# Side chains at the interface of a minibinder and a bacterial acetyltransferase

The target is a bacterial acetyltransferase.

Target sequence: MSAIPPTPSTLAAAGIRLAAFGPADYDAACALWQRTPGVGLSSADERPAILRYLERNPGLSLTAWRDTDLVGTMLCGHDGRRGLIHHLAVDTRVRRQGLGQALVQTGMAALRACGIEKCHLMVFADNAEGRAFWQASGAHERAELRLYSLAT

Starting binder sequence: GKVKEKPVVEVSLLAAFAIIANAWLAGPKEPTRHKLKIKDEQGTEVNLVFEVDENGNIRIVSLKGKGAHAERIKKAVEEHIENIKKKAKQ

Structure prediction before any mutation:
């Protein structure tokens, strides 16, 4: 038995597995998003919109399961030029065990295999936990940029 | 101490990265050898053999594929596994 405690990834591996986010996962994912602080929901998260997103980016979005319980998600895609992550969500019952990092690393590897070398994400300004997570994951804040939205 | 050989699994490109991560997430147990035949939508094939030891350490045993697409896939696999090894040291 190791005298050094296992890493967070080892603790998360006590029954946690990653899988592709499929259409059947929508209801569980939506429930997770609704109970996860820092996840902003809009009409873009309705079932038809999420299914369309998954079809455009097959295999890039991930779920994480402990047995039959959905405990994590990450929406991931690209436009041929840059990747984009939405809804990185980890159930509070399994936080700080490395699951968020495993989701991000898996998505980044998949994006790189697709030829995408940079990925963006957005974090609400008042989401201190999310900002700390991304900084610890090596993300670079682009303070020189502003995000603008236009209704179509 | 014998390595448990898993059968060859044919997988899509993107599923391969999840399978590698899942092997890491499973944590320490008996040593296992995993064999993946990775195919992308263009028909590019990359064959990966990796092992996870009893301490949960992961290493590439072989990684083969030809062509520019295969080289991109191989580099992404190597980086994914190397990042896993970095996190295991934390």
């Amino acid at each position: 038995m190791s005298a050094i405690p296992p890493t967070p990834s080892t603790l998360a591996a006590a029954g946690i597995r990653l899988a592709a986010f499929g259409p059947a996962d929508y209801d569980a994912a939506c429930a997770l998003w609704q109970r996860t602080p820092g996840v902003g929901l809009s009409s873009a998260d309705e079932r038809p919109a999420i299914l369309r997103y998954l079809e455009r980016n097959p295999g890039l979005s991930l779920t994480a399961w402990r047995d039959t319980d959905l405990v994590g998600t990450m929406l991931c895609g690209h436009d041929g030029r840059r990747g984009l992550i939405h809804h990185l969500a980890v159930d509070t019952r399994v936080r700080r065990q490395g699951l968020g990092q495993a989701l991000v690393q898996t998505g980044m590897a998949a994006l790189r295999a697709c030829g995408i070398e940079k990925c963006h994400l957005m974090v609400f300004a008042d989401n201190a936990e999310g900002r700390a997570f991304w900084q610890a994951s090596g993300a670079h804040e682009r303070a020189e940029l502003r995000l603008y939205s236009l209704a179509t | 101490g014998k390595v448990k050989e898993k059968p060859v699994v044919e997988v899509s490109l993107l599923a391969a990265f999840a399978i590698i991560a899942n092997a890491w997430l499973a944590g320490p147990k008996e040593p296992t050898r995993h064999k993946l035949k990775i195919k992308d939508e263009q028909g590019t094939e990359v064959n990966l053999v990796f092992e996870v030891d009893e301490n949960g350490n992961i290493r590439i045993v072989s990684l083969k594929g030809k062509g520019a697409h295969a080289e991109r896939i191989k580099k992404a696999v190597e980086e994914h596994i190397e990042n896993i090894k970095k996190k295991a040291k934390q």

All structures and outcomes described here are predictions from a model, and none has been checked by experiment.

## The first helix and nearby loops

Problem: How does the binder respond to phenylalanine 17 to valine in its first helix, together with glutamate 41 to lysine in a loop?

Solution: This variant is predicted to bind worse, so the start remains the working design. Phe17 lies against target Ala109, Ala110 and Ala113, while Glu41 only grazes target Pro58. Valine may cover those alanines poorly, but the variant cannot be placed reliably and neither mutation is isolated.

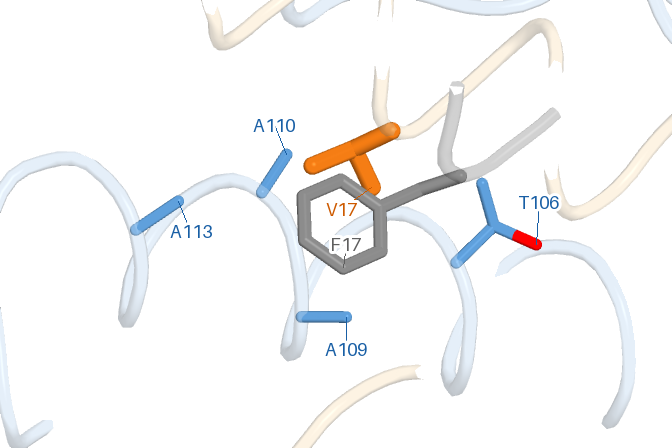
Phenylalanine 17 to valine near target Ala109, Ala110 and Ala113, with the old side chain gray, the new one orange and target residues blue. In every panel, a dashed line is a polar contact in that particular model; a bond that most other predictions lack is treated as absent in the text.

Problem: What about phenylalanine 17 to arginine with leucine 25 to methionine, both in the first helix?

Solution: The pair is expected to hurt and is dropped. Beforehand, Phe17 covers the target's alanines and Leu25 meets target Leu18; afterward, the binder's position is uncertain. A charge on that nonpolar patch is a plausible cause, though methionine may contribute.

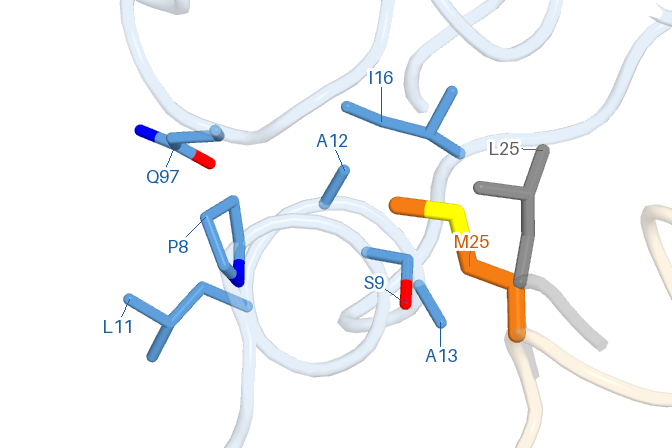
Leucine 25 to methionine, overlaid on the earlier design's pose, near target Leu11, Ala12 and Ile16.

Problem: Does alanine 26 to glycine, at the end of this helix, matter?

Solution: The prediction is essentially unchanged, and alanine stays. Ala26 has no lasting target contact to lose, although the glycine variant yields no dependable pose for comparison.

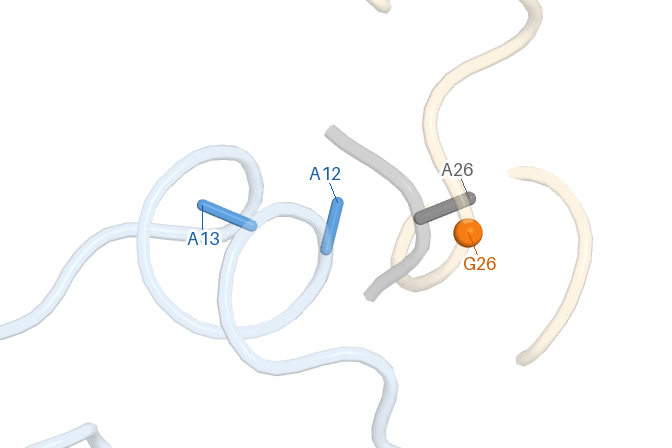
Alanine 26 to glycine near target Ala12 and Ala13.

Problem: What follows from alanine 21 to methionine, within the same helix?

Solution: The variant is predicted to bind far better and becomes the working design. Ala21 scarcely reaches target Leu18 and Thr106, whereas Met21 settles against target Leu18, Ala102 and Gln105. Its long, flexible, nonpolar side chain probably fills space that alanine leaves empty. Binder Arg72 also gains contact with target Gly115.

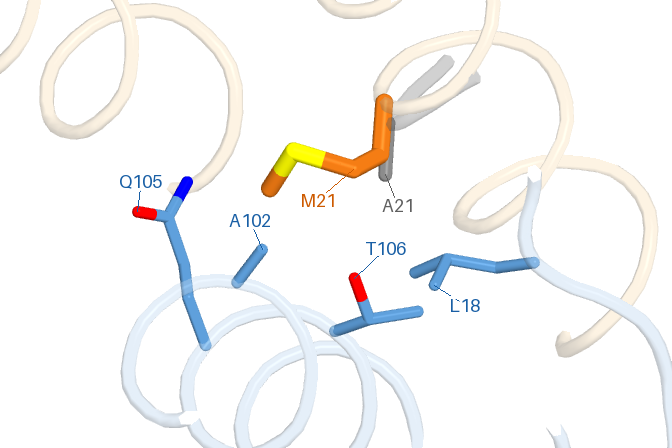
Alanine 21 to methionine among target Leu18, Ala102, Gln105 and Thr106.

## The second helix opposite target Gln105

Problem: How does histidine 80 to tyrosine fare in the binder's second helix?

Solution: It comes out behind in the prediction, so histidine stays. Both rings rest on target Gln105, Thr106 and Ala109, but tyrosine trades hydrogen bonding to Gln105 for bonding to Thr106. Despite gains elsewhere, binder Phe17 loses target Ala113 and binder Met21 loses target Gln105, suggesting that the larger ring disturbs neighboring packing.

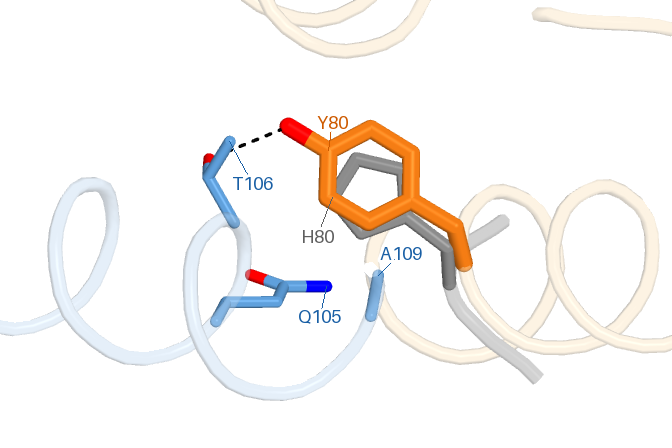
Histidine 80 to tyrosine beside target Gln105, Thr106 and Ala109.

Problem: Farther along that helix, what does lysine 87 to methionine do?

Solution: It comes out far ahead in the prediction and joins the working design. Lys87 only brushes target Gln101 and Gln105; Met87 packs against both and against Ala102. An uncharged side chain is presumably easier to bury here. Binder Asn83 gains a hydrogen bond to target Gln105, while binder His80 loses its backbone hydrogen bond there.

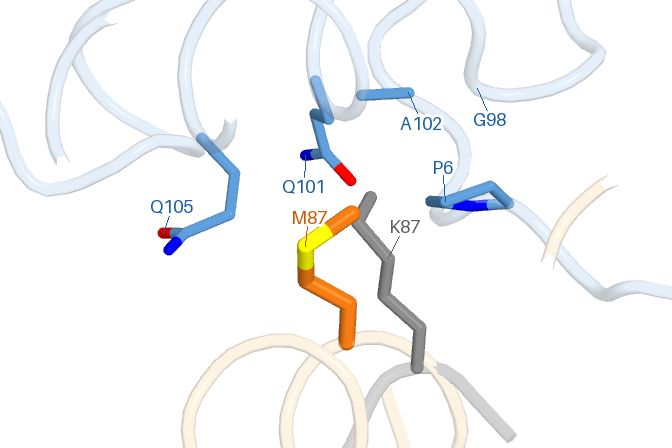
Lysine 87 to methionine near target Gln101, Ala102 and Gln105.

## Around the target's strands and helix

Problem: Back in the first helix, what is the effect of alanine 18 to isoleucine?

Solution: Predicted binding stays about level, and the mutation is set aside. Binder Ala18 hardly touches target Leu18 and Thr106, while isoleucine reaches the target strand residues Leu18, Ala19, Ala20 and Leu62. The added contacts do not explain the flat result.

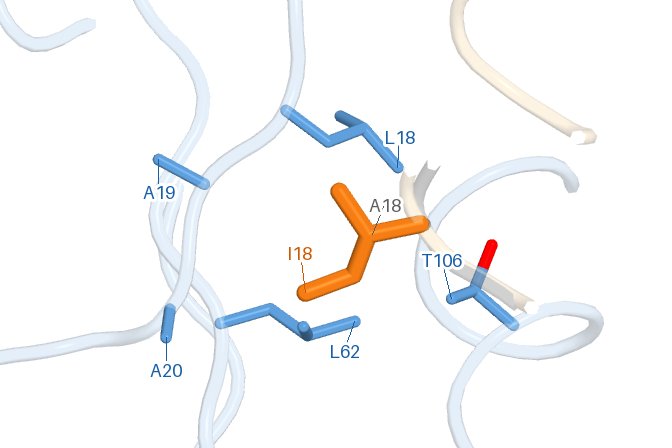
Alanine 18 to isoleucine beside target Leu18, Ala19, Ala20 and Leu62.

Problem: What happens with methionine 21 to serine and arginine 72 to histidine, one in each helix?

Solution: This variant is predicted to bind far worse and is discarded. Ser21 hydrogen-bonds to target Thr106 but gives up methionine's packing. Arg72 bonds to the target backbone at Ala113; His72 leans on that residue and bonds to the backbone at Arg112 and Gly115. Losing Met21 probably matters, given its earlier effect, but the two contributions cannot be separated.

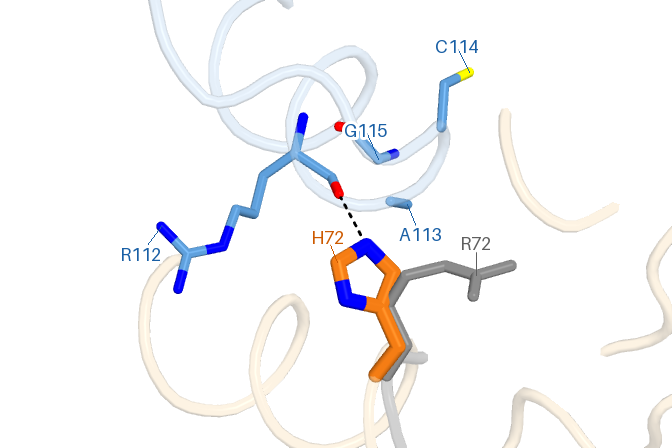
Arginine 72 to histidine near target Arg112, Ala113 and Gly115.

Problem: How does histidine 80 to glutamine compare with the working design?

Solution: The two are roughly tied in the prediction, and histidine is retained. Gln80 keeps contact with target Ala109 but loses Gln105. New packing by binder Arg72 on target Ala113 and Cys114, and by binder Glu79 on target Arg112, may compensate.

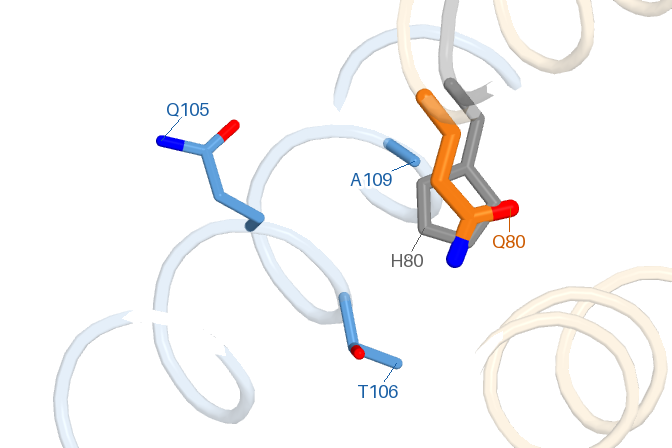
Histidine 80 to glutamine beside target Gln105, Thr106 and Ala109.

Problem: At the binder's C-terminus, what comes of glutamine 90 to leucine?

Solution: The mutation is expected to hurt and is left out. Gln90 grazes target Gln101, whereas leucine finds no steady partner and may leave a greasy group exposed. Binder Leu14 also shifts from target Ala110 toward Ala20 and Leu62, so the cause is unclear.

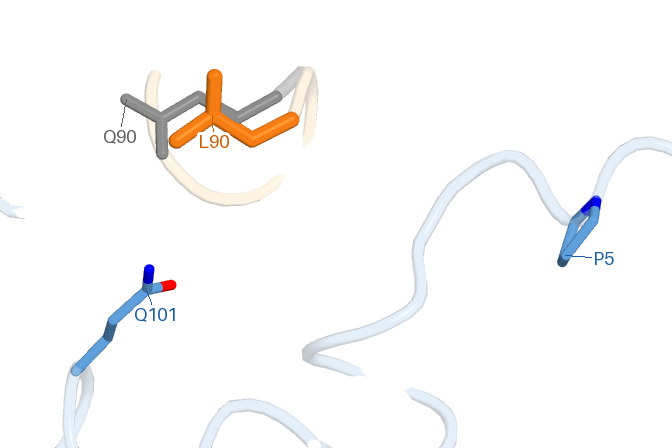
Glutamine 90 to leucine near target Pro5 and Gln101.

Problem: How does the first helix take leucine 14 to proline with asparagine 22 to serine?

Solution: Little changes in the prediction, and the variant is not adopted. Pro14 keeps leucine's contacts with target loop residues Gly59 and Leu60 but loses Ala110. Ser22 preserves the hydrogen bond to the backbone of target Leu18, without asparagine's packing on Arg17 and Leu18.

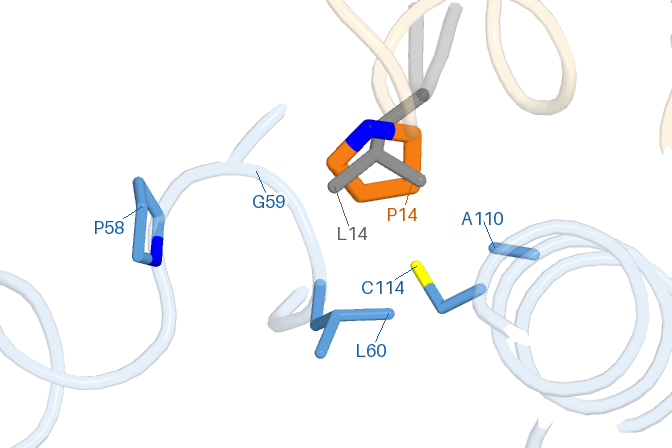
Leucine 14 to proline near target Gly59, Leu60 and Ala110.

Problem: What if leucine 14 to proline is paired with alanine 18 to isoleucine?

Solution: The combination is predicted to bind better, and both mutations enter the working design. Pro14 again holds target Gly59 and Leu60 while releasing Ala110, and Ile18 replaces a glancing contact with packing across the target's strands. Binder Arg72 adds packing on target Ala113 and Cys114. Proline, often tolerated near a helix's start, may let isoleucine sit more comfortably, since neither gives a gain in its earlier variant.

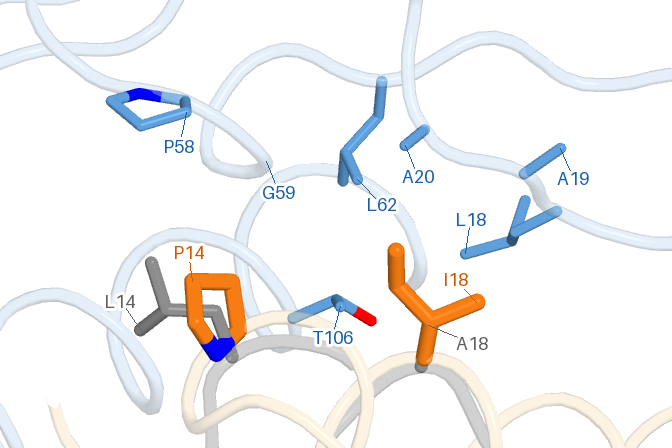
Leucine 14 to proline and alanine 18 to isoleucine near target Leu18, Ala20, Gly59 and Leu62.

Problem: In the same helix, what results from phenylalanine 17 to tyrosine with leucine 25 to alanine?

Solution: The variant falls far behind in the prediction and is rejected. Tyr17 covers the same target alanines as phenylalanine. Ala25 keeps target Leu11 and adds a backbone hydrogen bond with Ala12, but both it and binder Met21 lose target Leu18. Burying a hydroxyl, thinning the nonpolar packing, or both could be responsible.

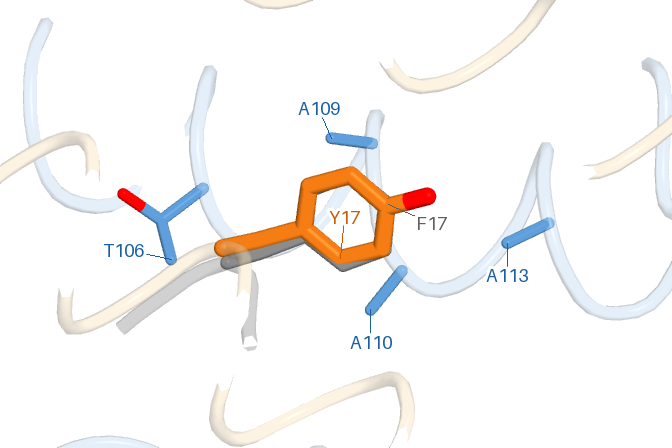
Phenylalanine 17 to tyrosine beside target Ala109, Ala110 and Ala113.

## Near target Arg112 and the target's N-terminus

Problem: Does glutamate 79 to arginine, a charge reversal in the second helix, alter binding?

Solution: No clear difference is predicted, and glutamate stays. A salt bridge to target Arg112 gives way to neighboring positive charges. Binder Lys75, however, no longer sits close to that arginine, which may offset the cost.

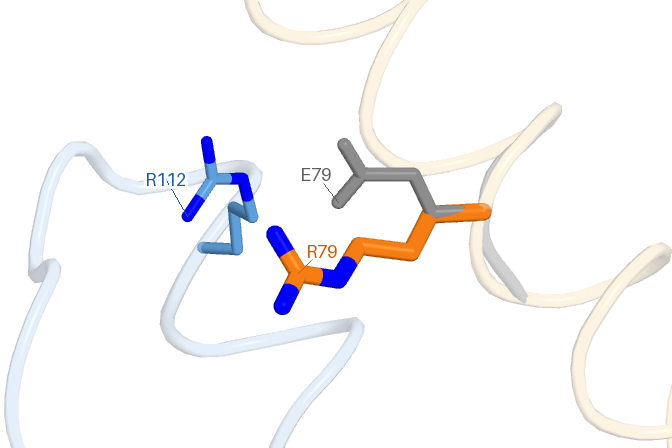
Glutamate 79 to arginine beside target Arg112.

Problem: What do leucine 13 to lysine and alanine 26 to isoleucine do at opposite ends of the first helix?

Solution: They come out about even in the prediction and are not kept. Lys13 retains target Ala113 but loses Cys114, while position 26 goes from skimming target Ala12 to resting on Arg17. Gains and losses may cancel.

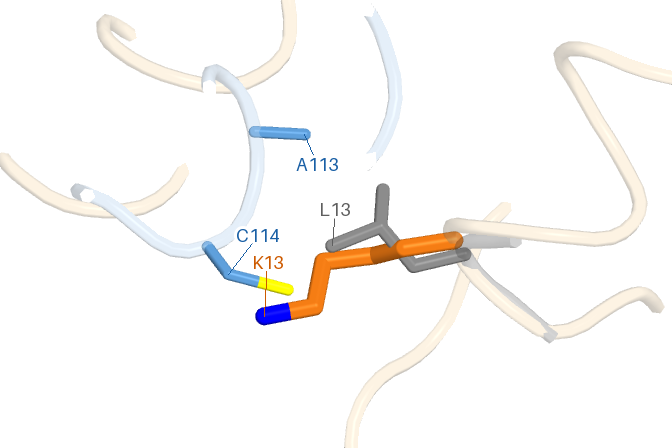
Leucine 13 to lysine near target Ala113 and Cys114.

Problem: In the loop after that helix, how does glycine 27 to lysine fare?

Solution: It is expected neither to help nor to hurt, so glycine remains. Gly27 grazes target Ala12, and lysine merely brushes Ser9 and Ala12, probably too lightly to matter.

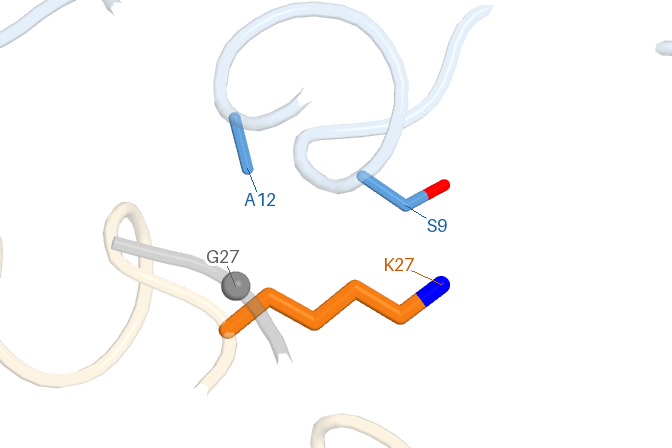
Glycine 27 to lysine near target Ser9 and Ala12.

Problem: What is the effect of tryptophan 24 to asparagine in the first helix?

Solution: The variant is predicted to bind about as well, and tryptophan stays. In the working design Trp24 makes only glancing contact with target Ser9, and asparagine has no steady partner. The large ring apparently contributes little here.

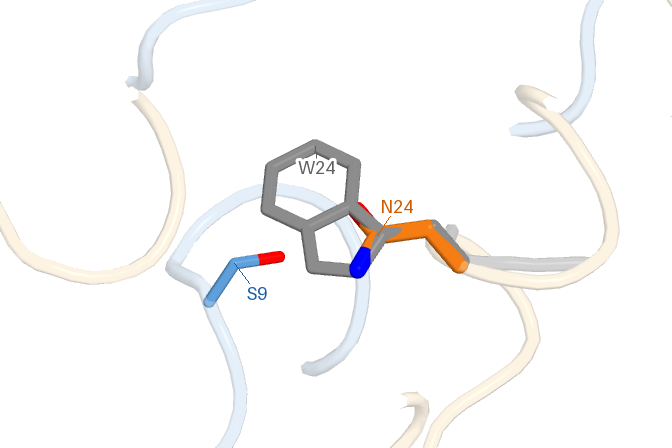
Tryptophan 24 to asparagine near target Ser9.

## The whole interface

The best design carries leucine 14 to proline, alanine 18 to isoleucine, alanine 21 to methionine and lysine 87 to methionine. It is predicted to bind far better than the start, with a confidently modelled interface.

Final sequence: GKVKEKPVVEVSLPAAFIIIMNAWLAGPKEPTRHKLKIKDEQGTEVNLVFEVDENGNIRIVSLKGKGAHAERIKKAVEEHIENIKKMAKQ

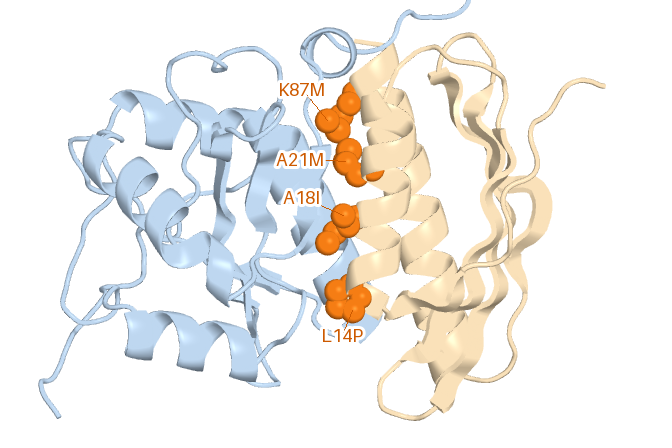
The final complex, with the target pale blue, the binder pale orange and side chains that differ from the start as orange spheres.

The predictions most clearly favor long nonpolar side chains at binder positions 21 and 87, where methionines pack around target Ala102 and Gln105. They also favor Pro14 and Ile18 together, against the target's loop and strands. Evidence from paired mutations supports keeping Phe17 over the target's alanine patch and Leu25 against target Leu11 and Leu18. Binder position 80 suits a moderately sized polar residue, histidine or glutamine.

Binder positions 13, 24, 26, 27 and 79 tolerate the mutations tried. The predictions argue against tyrosine at 80, leucine at 90, and combinations that replace Phe17 or shorten Met21.